# Substitutions in a minibinder against ribosomal protein uS17c

The target is small ribosomal subunit protein uS17c from Fungi incertae sedis.

Target sequence: MARQNFIGMVISTAMQKTVKVKVARQFIHPKVLKTIKTHKNFFAHDEKESCSIGDVVRIEACRPLSKMKSFTVAEIIRLVNSYHNNYFRSKF

Starting minibinder sequence: SDYERDQRLIERPAVRADRALSRVIDAFERGELSKRQAIRAARRVEGRAMRSFRRLARGVRLPRDREQVEVYAPNFAWLVNEAIKQEAQ

Predicted complex (target, then binder):
């Protein structure tokens, strides 16, 4: 209810413990929906550095960790292949 | 290292594909494209990106980085489909 969620694809992992995520549309609860441009890029915290460019992830709003980073990677949702997705997640 | 080389090779086409999709979405939201025009343009972006990533998969050195490129391509297609669904509504 209180936290914004977005689903997007990781487009950069160049920064330490931070991923850049492209969000194509909103997947957050309507009651607390802040209008966010559906194609906007967000910086999200990735503490375990488990994301790769191309991963589909869910990011959640969190306490600002830096000027530009107010989201964290909550889960890696979708990869191209069920076998590879499950194996991939268990290795990272 | 081979990893760092492969990641640089992956990042540029990924950024290019993202920018191209963003331009289509922005043009649609500004009213510069009709819904049908935006869908066609998004499909063209998808097609160019998929061809680019097929070529990229052959150029990366590490098997895990090739797997990453192989995962990227269908996930980018998923991203385009989500954008099209939003525009179709």
């Amino acid at each position: 209810m209180a936290r914004q969620n977005f689903i997007g694809m990781v487009i950069s992992t160049a920064m330490q413990k931070t991923v850049k995520v492209k969000v194509a549309r909103q997947f957050i609860h309507p009651k607390v929906l802040k209008t966010i441009k559906t194609h906007k890029n967000f910086f999200a915290h990735d503490e375990k550095e488990s994301c790769s460019i191309g991963d589909v992830v869910r990011i959640e709003a969190c306490r600002p960790l830096s000027k530009m980073k107010s989201f964290t990677v909550a889960e890696i949702i979708r990869l191209v292949n069920s076998y590879h997705n499950n194996y991939f997640r268990s290795k990272f | 290292s081979d990893y760092e080389r492969d990641q640089r090779l992956i990042e540029r086409p990924a950024v290019r594909a993202d920018r191209a999709l963003s331009r289509v979405i922005d043009a649609f939201e500004r009213g510069e494209l009709s819904k049908r025009q935006a869908i066609r343009a998004a499909r063209r972006v998808e097609g160019r990106a998929m061809r680019s990533f097929r070529r990229l998969a052959r150029g990366v050195r590490l098997p895990r980085d090739r797997e990453q490129v192989e995962v990227y391509a269908p996930n980018f297609a998923w991203l385009v489909n989500e954008a099209i669904k939003q525009e179709a509504q």

All structures, and all effects on binding drawn from their interfaces, are computational predictions rather than measurements.

## Step 1. E29I and L79P

The E29I/L79P variant is predicted to bind the target worse than its parent, the starting design. In the parent, binder Leu79 on helix 3 rests against target Met9, Lys22 and Ala24, while Glu29 on helix 1 only grazes target Thr38. The variant cannot be placed reliably on the target. Proline probably distorts helix 3 and removes hydrophobic packing, although the two substitutions are not separated.

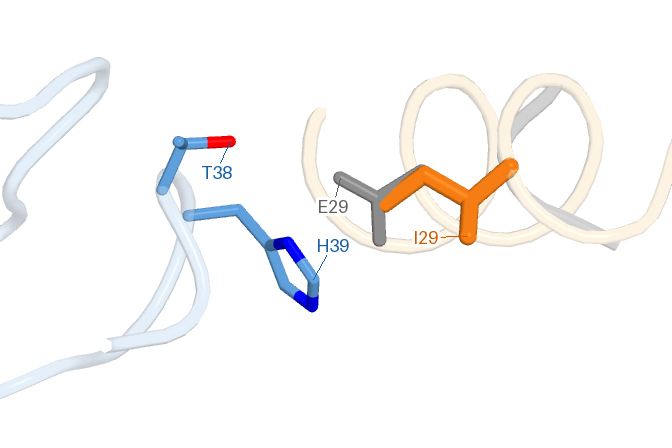
E29I near target Thr38 and His39, overlaid on the parent's pose, with the old side chain gray, the new one orange and target residues blue. These views use one predicted model apiece and draw its polar contacts as dashes; the text follows the consensus of the predictions, so the two can differ.

## Step 2. W78Y

W78Y gives a binder predicted to bind more weakly than the parent. Binder Trp78, on helix 3, covers the target strand residues Ile7 and Val56, and with tyrosine no dependable binding mode emerges. The smaller, more polar ring may cover this hydrophobic patch less well than the indole.

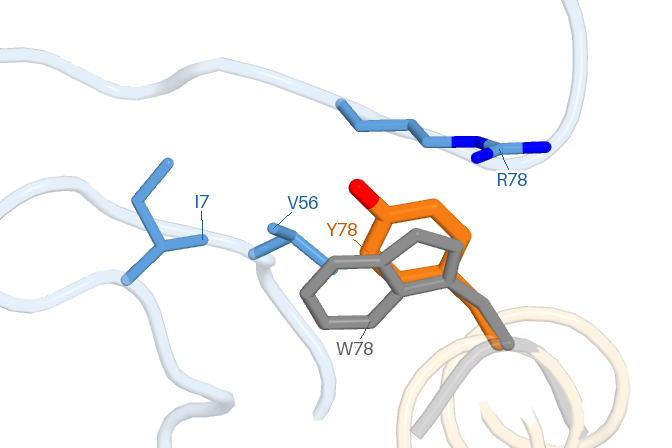
W78Y overlaid on the parent's pose, with target Ile7, Val56 and Arg78.

## Step 3. E29S and L79D

As a result of E29S and L79D, predicted affinity falls. Binder Glu29 again has only a faint contact with target Thr38 to lose, whereas Leu79 meets target Met9, Lys22 and Ala24. The variant's placement is uncertain. A carboxylate in this largely nonpolar site is a plausible cause, even with a lysine nearby, but E29S may contribute.

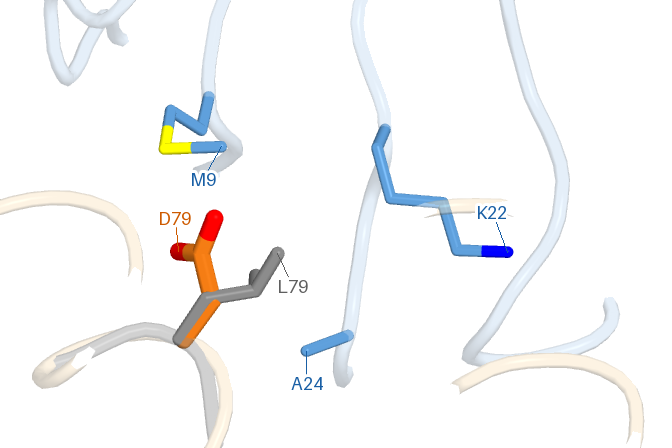
L79D overlaid on the parent's pose, with target Met9, Lys22 and Ala24.

## Step 4. Y72S and W78F

When Y72S and W78F are introduced into the parent, modelled binding is weakened. On helix 3, binder Tyr72 lies against target Met9, Ile53 and Gly54, and Trp78 against target Ile7 and Val56. Both replacements are smaller, and the variant has no well-defined orientation on the target. Reduced hydrophobic coverage at either site could be responsible.

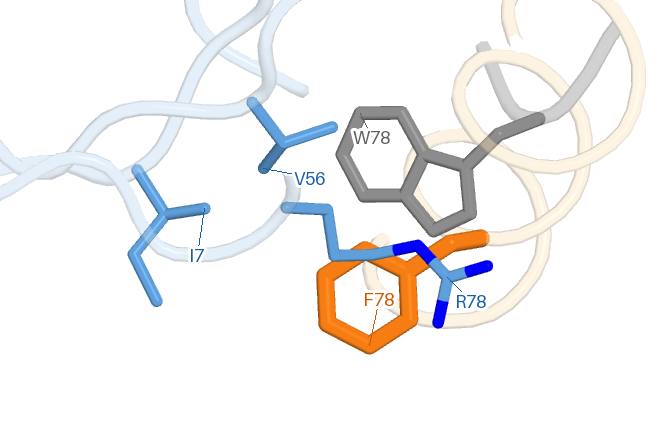
W78F with target Ile7, Val56 and Arg78.

## Step 5. D18Y

The D18Y variant is expected to bind the target worse, so the starting design remains the parent. Binder Asp18, on helix 1, contacts target Ile11 and forms a salt bridge with target Lys22. The tyrosine variant yields no trustworthy complex from which to read contacts. It lacks the charge, but the ring may simply be too bulky for this site.

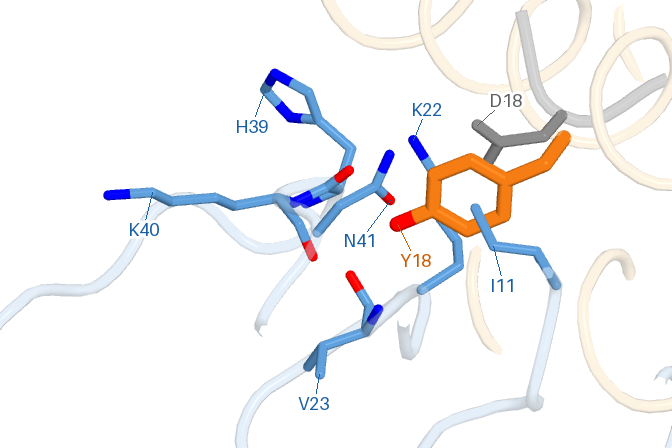
D18Y overlaid on the parent's pose, with target residues including Ile11, Lys22 and Asn41.

## Step 6. V71R

With V71R, the binder is predicted to bind far more strongly than the parent, and the substitution is carried forward. Binder Val71, on helix 3, contacts target loop residues Leu79 and Val80; arginine keeps only Val80. The binder shifts, bringing its Arg64 against target Tyr83 and its Glu67 against target Asn81, with a hydrogen bond from Glu67 to the target Ser82 backbone. Binder Gln86 leaves target Arg25. The gain may come from this overall repositioning, since the arginine forms no salt bridge with the target.

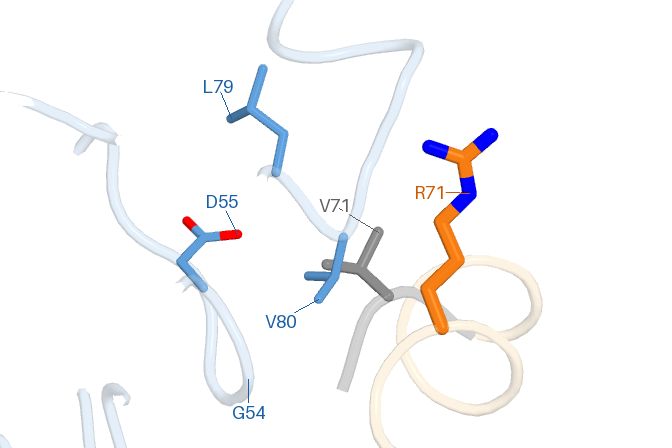
V71R with target Gly54, Asp55, Leu79 and Val80.

## Step 7. L79V

L79V causes a large loss of predicted affinity. Binder Leu79 reaches target Met9, Lys22 and Ala24, whereas valine reaches only Met9. Binder Asn75 also loses a hydrogen bond to the target Arg78 backbone and Glu67 leaves target Asn81, although Gln86 returns to target Arg25. Valine is probably too short to fill the site, and its β-branching is less suited to a helix.

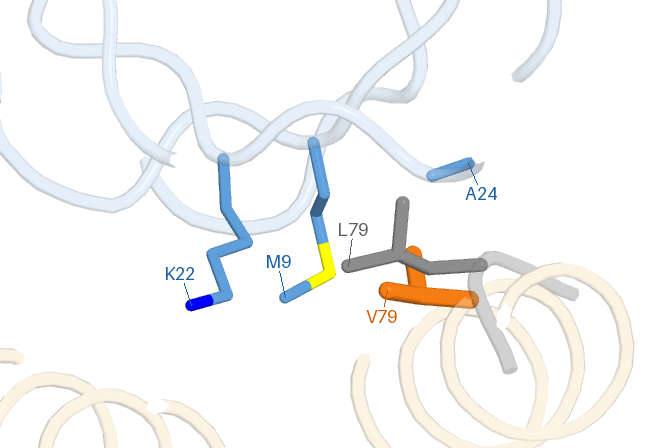
L79V with target Met9, Lys22 and Ala24.

## Step 8. K35F

When K35F is introduced into the parent, computed binding is weakened. Binder position 35 lies on helix 2, and neither lysine nor phenylalanine makes a persistent contact with the target. The contacts do not explain this result.

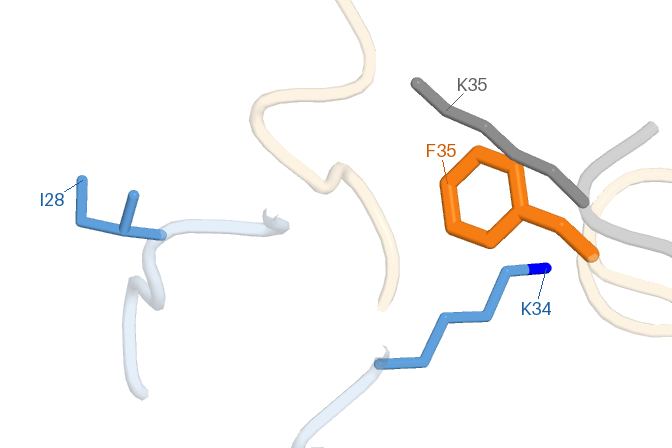
K35F with target Ile28 and Lys34.

## Step 9. R71A

The R71A variant is predicted to bind the target worse. Alanine still touches target Val80, but binder Arg64 separates from target Tyr83 and binder Glu67 from target Ser82. Contact with Val80 alone therefore seems insufficient, and the long arginine may help seat this end of helix 3. Arg71 is retained.

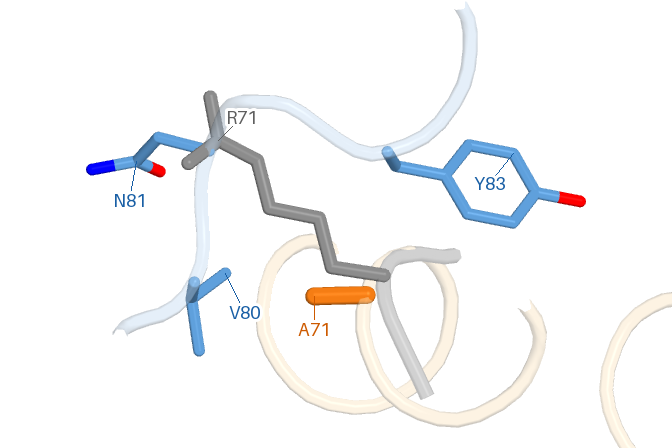
R71A with target Val80, Asn81 and Tyr83, the parent being overlaid on the variant's pose.

## Step 10. Y72M

Y72M yields a binder expected to bind more strongly than the parent, which it replaces. Binder Met72 keeps the tyrosine's contacts with target Ile53 and Gly54 but, in this model, not Met9. Binder Leu79 also leaves target Met9, and Glu67 loses its hydrogen bond to target Ser82. These losses do not explain an improvement; a flexible nonpolar chain may simply fit this surface better than a rigid ring.

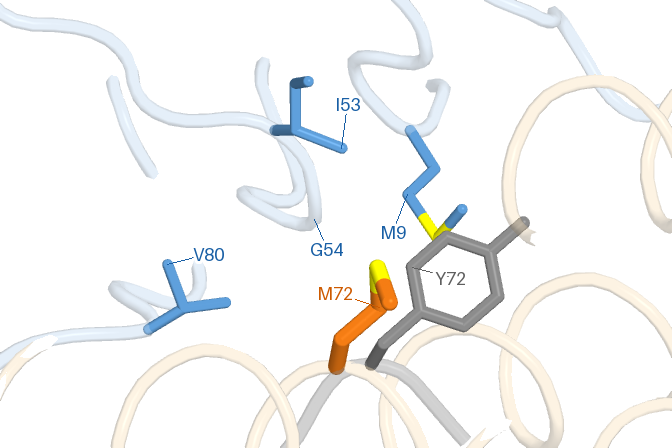
Y72M with target Met9, Ile53, Gly54 and Val80.

## Step 11. Y3E

As a result of Y3E, modelled affinity decreases. Binder position 3, near the start of helix 1, has no stable target contact as either tyrosine or glutamate, so the interface offers no direct explanation.

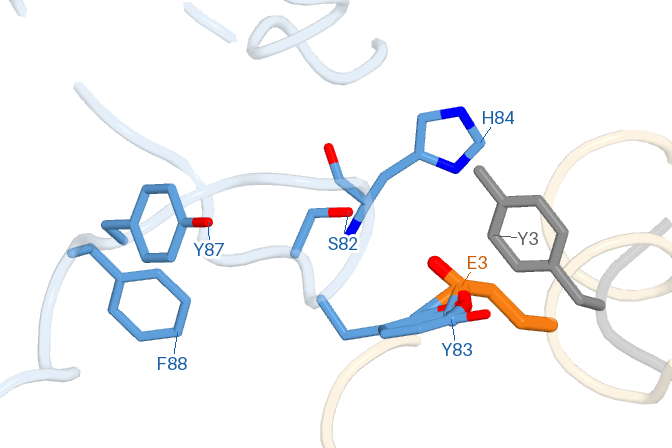
Y3E with target Ser82, Tyr83, His84, Tyr87 and Phe88.

## Step 12. I25E and P74E

When I25E and P74E are introduced, predicted binding improves, and both are carried forward. Binder Ile25, on helix 1, contacts target Phe27. Glutamate preserves this contact and adds salt bridges to target Lys22 and Arg25, plus a hydrogen bond to the Arg25 backbone. Nearby, binder Leu21, Ser22 and Val24 engage target Lys22, Arg25 and Phe27, respectively.

Binder position 74 only brushes target Arg78 before and after. Charge complementarity at position 25 is an attractive explanation, but removing a proline from helix 3 may also help.

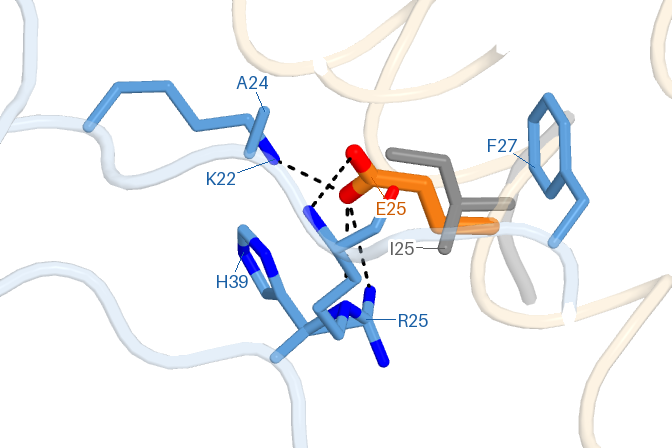
I25E with target Lys22, Ala24, Arg25, Phe27 and His39.

## Step 13. W78Y and L79F

The W78Y/L79F variant is computed to bind the target far worse. Binder Tyr78 retains target Arg78 but loses the tryptophan's contacts with Ile7 and Val56. Binder Phe79 spreads beyond target Lys22 and Ala24 onto Gly8, Met9 and Val23, while binder Ser22, Met72 and Ala83 lose contacts with target Arg25, Met9 and Phe27, respectively. The uncovered patch agrees with step 2, and phenylalanine may additionally crowd its neighbours, though it is not tested alone.

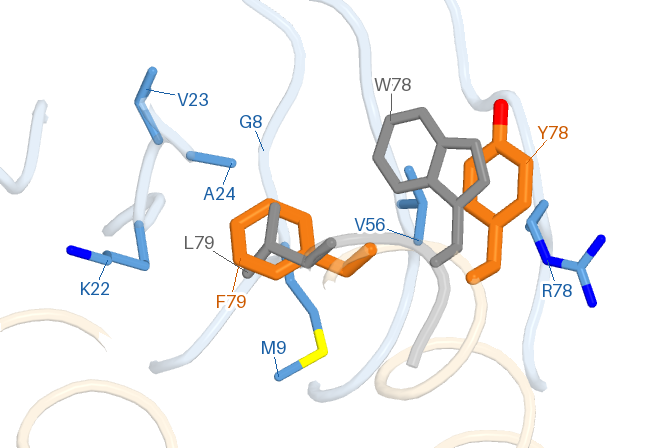
L79F and W78Y with target residues including Met9, Lys22, Ala24, Val56 and Arg78.

## Step 14. M72Y

With the reversion M72Y, the binder is predicted to bind far more weakly than the parent. In this background, both side chains contact target Met9, Ile53 and Gly54. With tyrosine, however, the binder moves: its Glu25 exchanges the salt bridge to target Lys22 for contacts with target Thr38 and His39, and its Ser22 and Val24 lose their links to target Arg25 and Phe27. The ring appears to impose a less favorable seating, consistent with step 10.

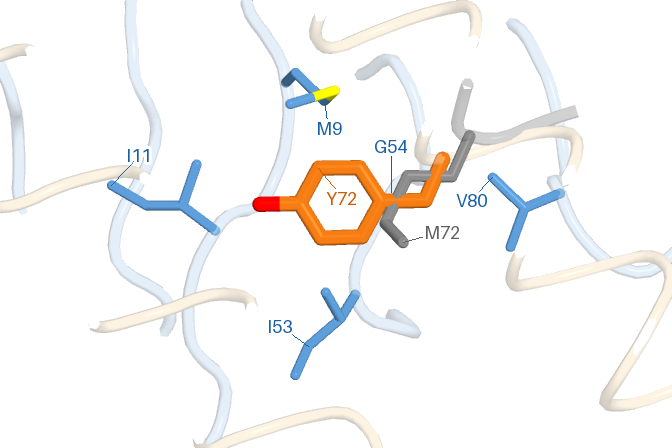
M72Y with target Met9, Ile11, Ile53, Gly54 and Val80.

## Step 15. E67Y and E82T

With E67Y and E82T, predicted affinity is essentially neither gained nor lost, and the parent is kept. On helix 3, binder Tyr67 firms up the glutamate's glancing contacts with target Val80 and Ser82. Binder Glu82 skims target Ala24 and Gln26, and threonine only Gln26. Binder Ala83 loses its packing against target Phe27. Both substituted positions seem peripheral, although opposing effects could cancel.

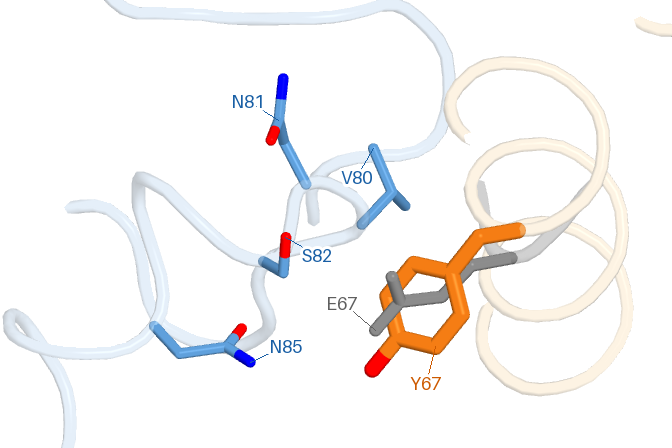
E67Y with target Val80, Asn81, Ser82 and Asn85.

## Step 16. A83V and E87I

When A83V and E87I are introduced, modelled binding improves, and this variant becomes the parent. Near the end of helix 3, binder Ala83 lies against target Phe27 and shares a backbone hydrogen bond with it, while Glu87 scarcely reaches target Ile28. Afterwards, Val83 sits on target Ala24 and Ile87 takes over Phe27.

The binder shifts, losing the salt bridge from its Asp18 to target Lys22 and the links from its Ser22 and Val24 to target Arg25 and Phe27. The added hydrophobic packing plausibly outweighs these losses, but neither substitution can be credited alone.

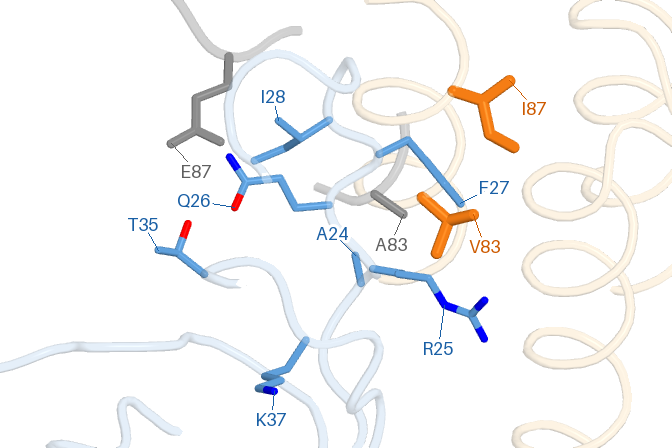
A83V and E87I with target residues including Ala24, Phe27 and Ile28.

## Step 17. E29L and N75Y

The E29L/N75Y variant is expected to bind the target far worse. In this parent, binder Glu29 forms a salt bridge with target Arg25 and contacts Phe27 and Thr38. Binder Asn75, on helix 3, hydrogen-bonds to the backbone of target Gly54 and Arg78 and lies against Val56. No reliable complex is obtained for the variant. Leucine cannot form the salt bridge, and tyrosine is probably too large to reproduce the hydrogen bonds; either loss could matter.

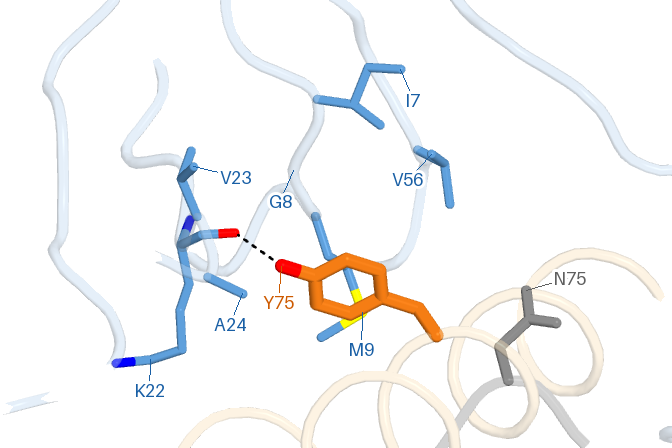
N75Y with target residues including Ile7, Gly8, Met9 and Val56.

## Step 18. D18A and E67A

D18A and E67A give a binder predicted to bind about as strongly as the parent, and neither is carried forward. Binder Ala18 still touches target Ile11 and Lys22 but loses the hydrogen bond to target Asn41. Binder position 67 remains marginal, grazing target Val80 instead of Ser82. New packing of binder Glu11 on target Ser12 and binder Ala14 on target Ile11 may compensate. Taken with step 5, this suggests that size matters more than charge at position 18.

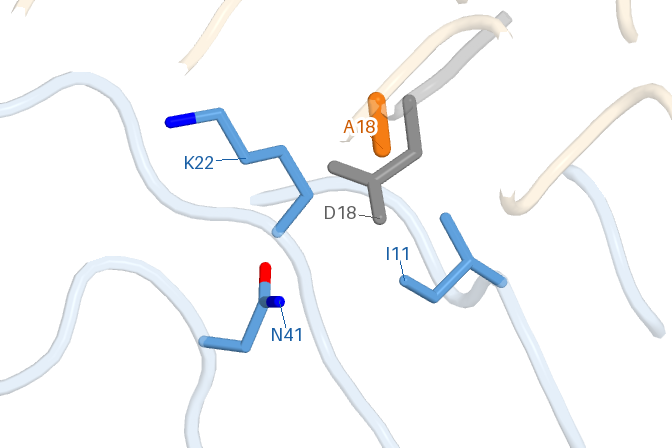
D18A with target Ile11, Lys22 and Asn41.

## Step 19. R64S

R64S brings no appreciable gain or loss of computed affinity, and the parent is kept. Binder Arg64, on helix 3, by now only brushes target Tyr83, and serine makes no lasting contact. Binder Asp18 recovers its salt bridge with target Lys22. The arginine appears dispensable in this pose.

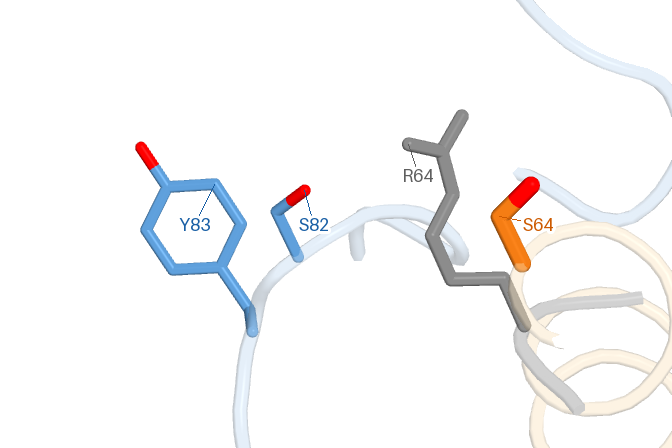
R64S with target Ser82 and Tyr83.

## The final design and the target's preferences

The best design is the variant from step 16, which carries I25E, V71R, Y72M, P74E, A83V and E87I. It is predicted to bind far better than the starting design, and its interface is modelled with confidence.

Final sequence: SDYERDQRLIERPAVRADRALSRVEDAFERGELSKRQAIRAARRVEGRAMRSFRRLARGVRLPRDREQVERMAENFAWLVNEVIKQIAQ

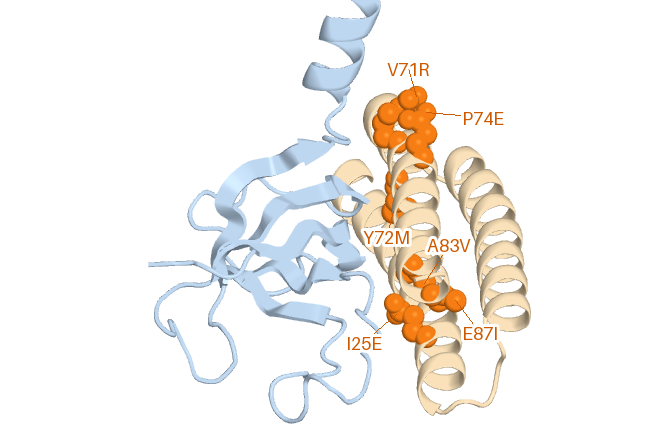
The final complex, with the target pale blue, the binder pale orange and side chains that differ from the start as orange spheres.

The predictions favor a binder whose helix 3 lays well-fitted hydrophobic side chains across the target's strands and adjoining loops. These are tryptophan at 78 over target Ile7 and Val56, leucine at 79 against target Lys22, and methionine at 72 on target Met9, Ile53 and Gly54. Valine at 83 and isoleucine at 87, favored as a pair, extend this surface to target Ala24 and Phe27. Beside target Val80, binder position 71 does better with arginine than with valine or alanine. Binder Asn75 supplies hydrogen bonds to the target backbone that are probably worth keeping.

On helix 1, the favored design presents acidic Glu25, Asp26 and Glu29 to the basic target residues Lys22, Arg25 and Lys40, although their individual contributions are not isolated. Binder position 18 appears to need a small side chain, while positions 64, 67 and 82 seem tolerant.

The predictions disfavor tyrosine at binder positions 18 and 72, smaller rings at 78, and every tested variant that replaces Leu79. They also disfavor K35F and Y3E, for reasons the contacts do not reveal.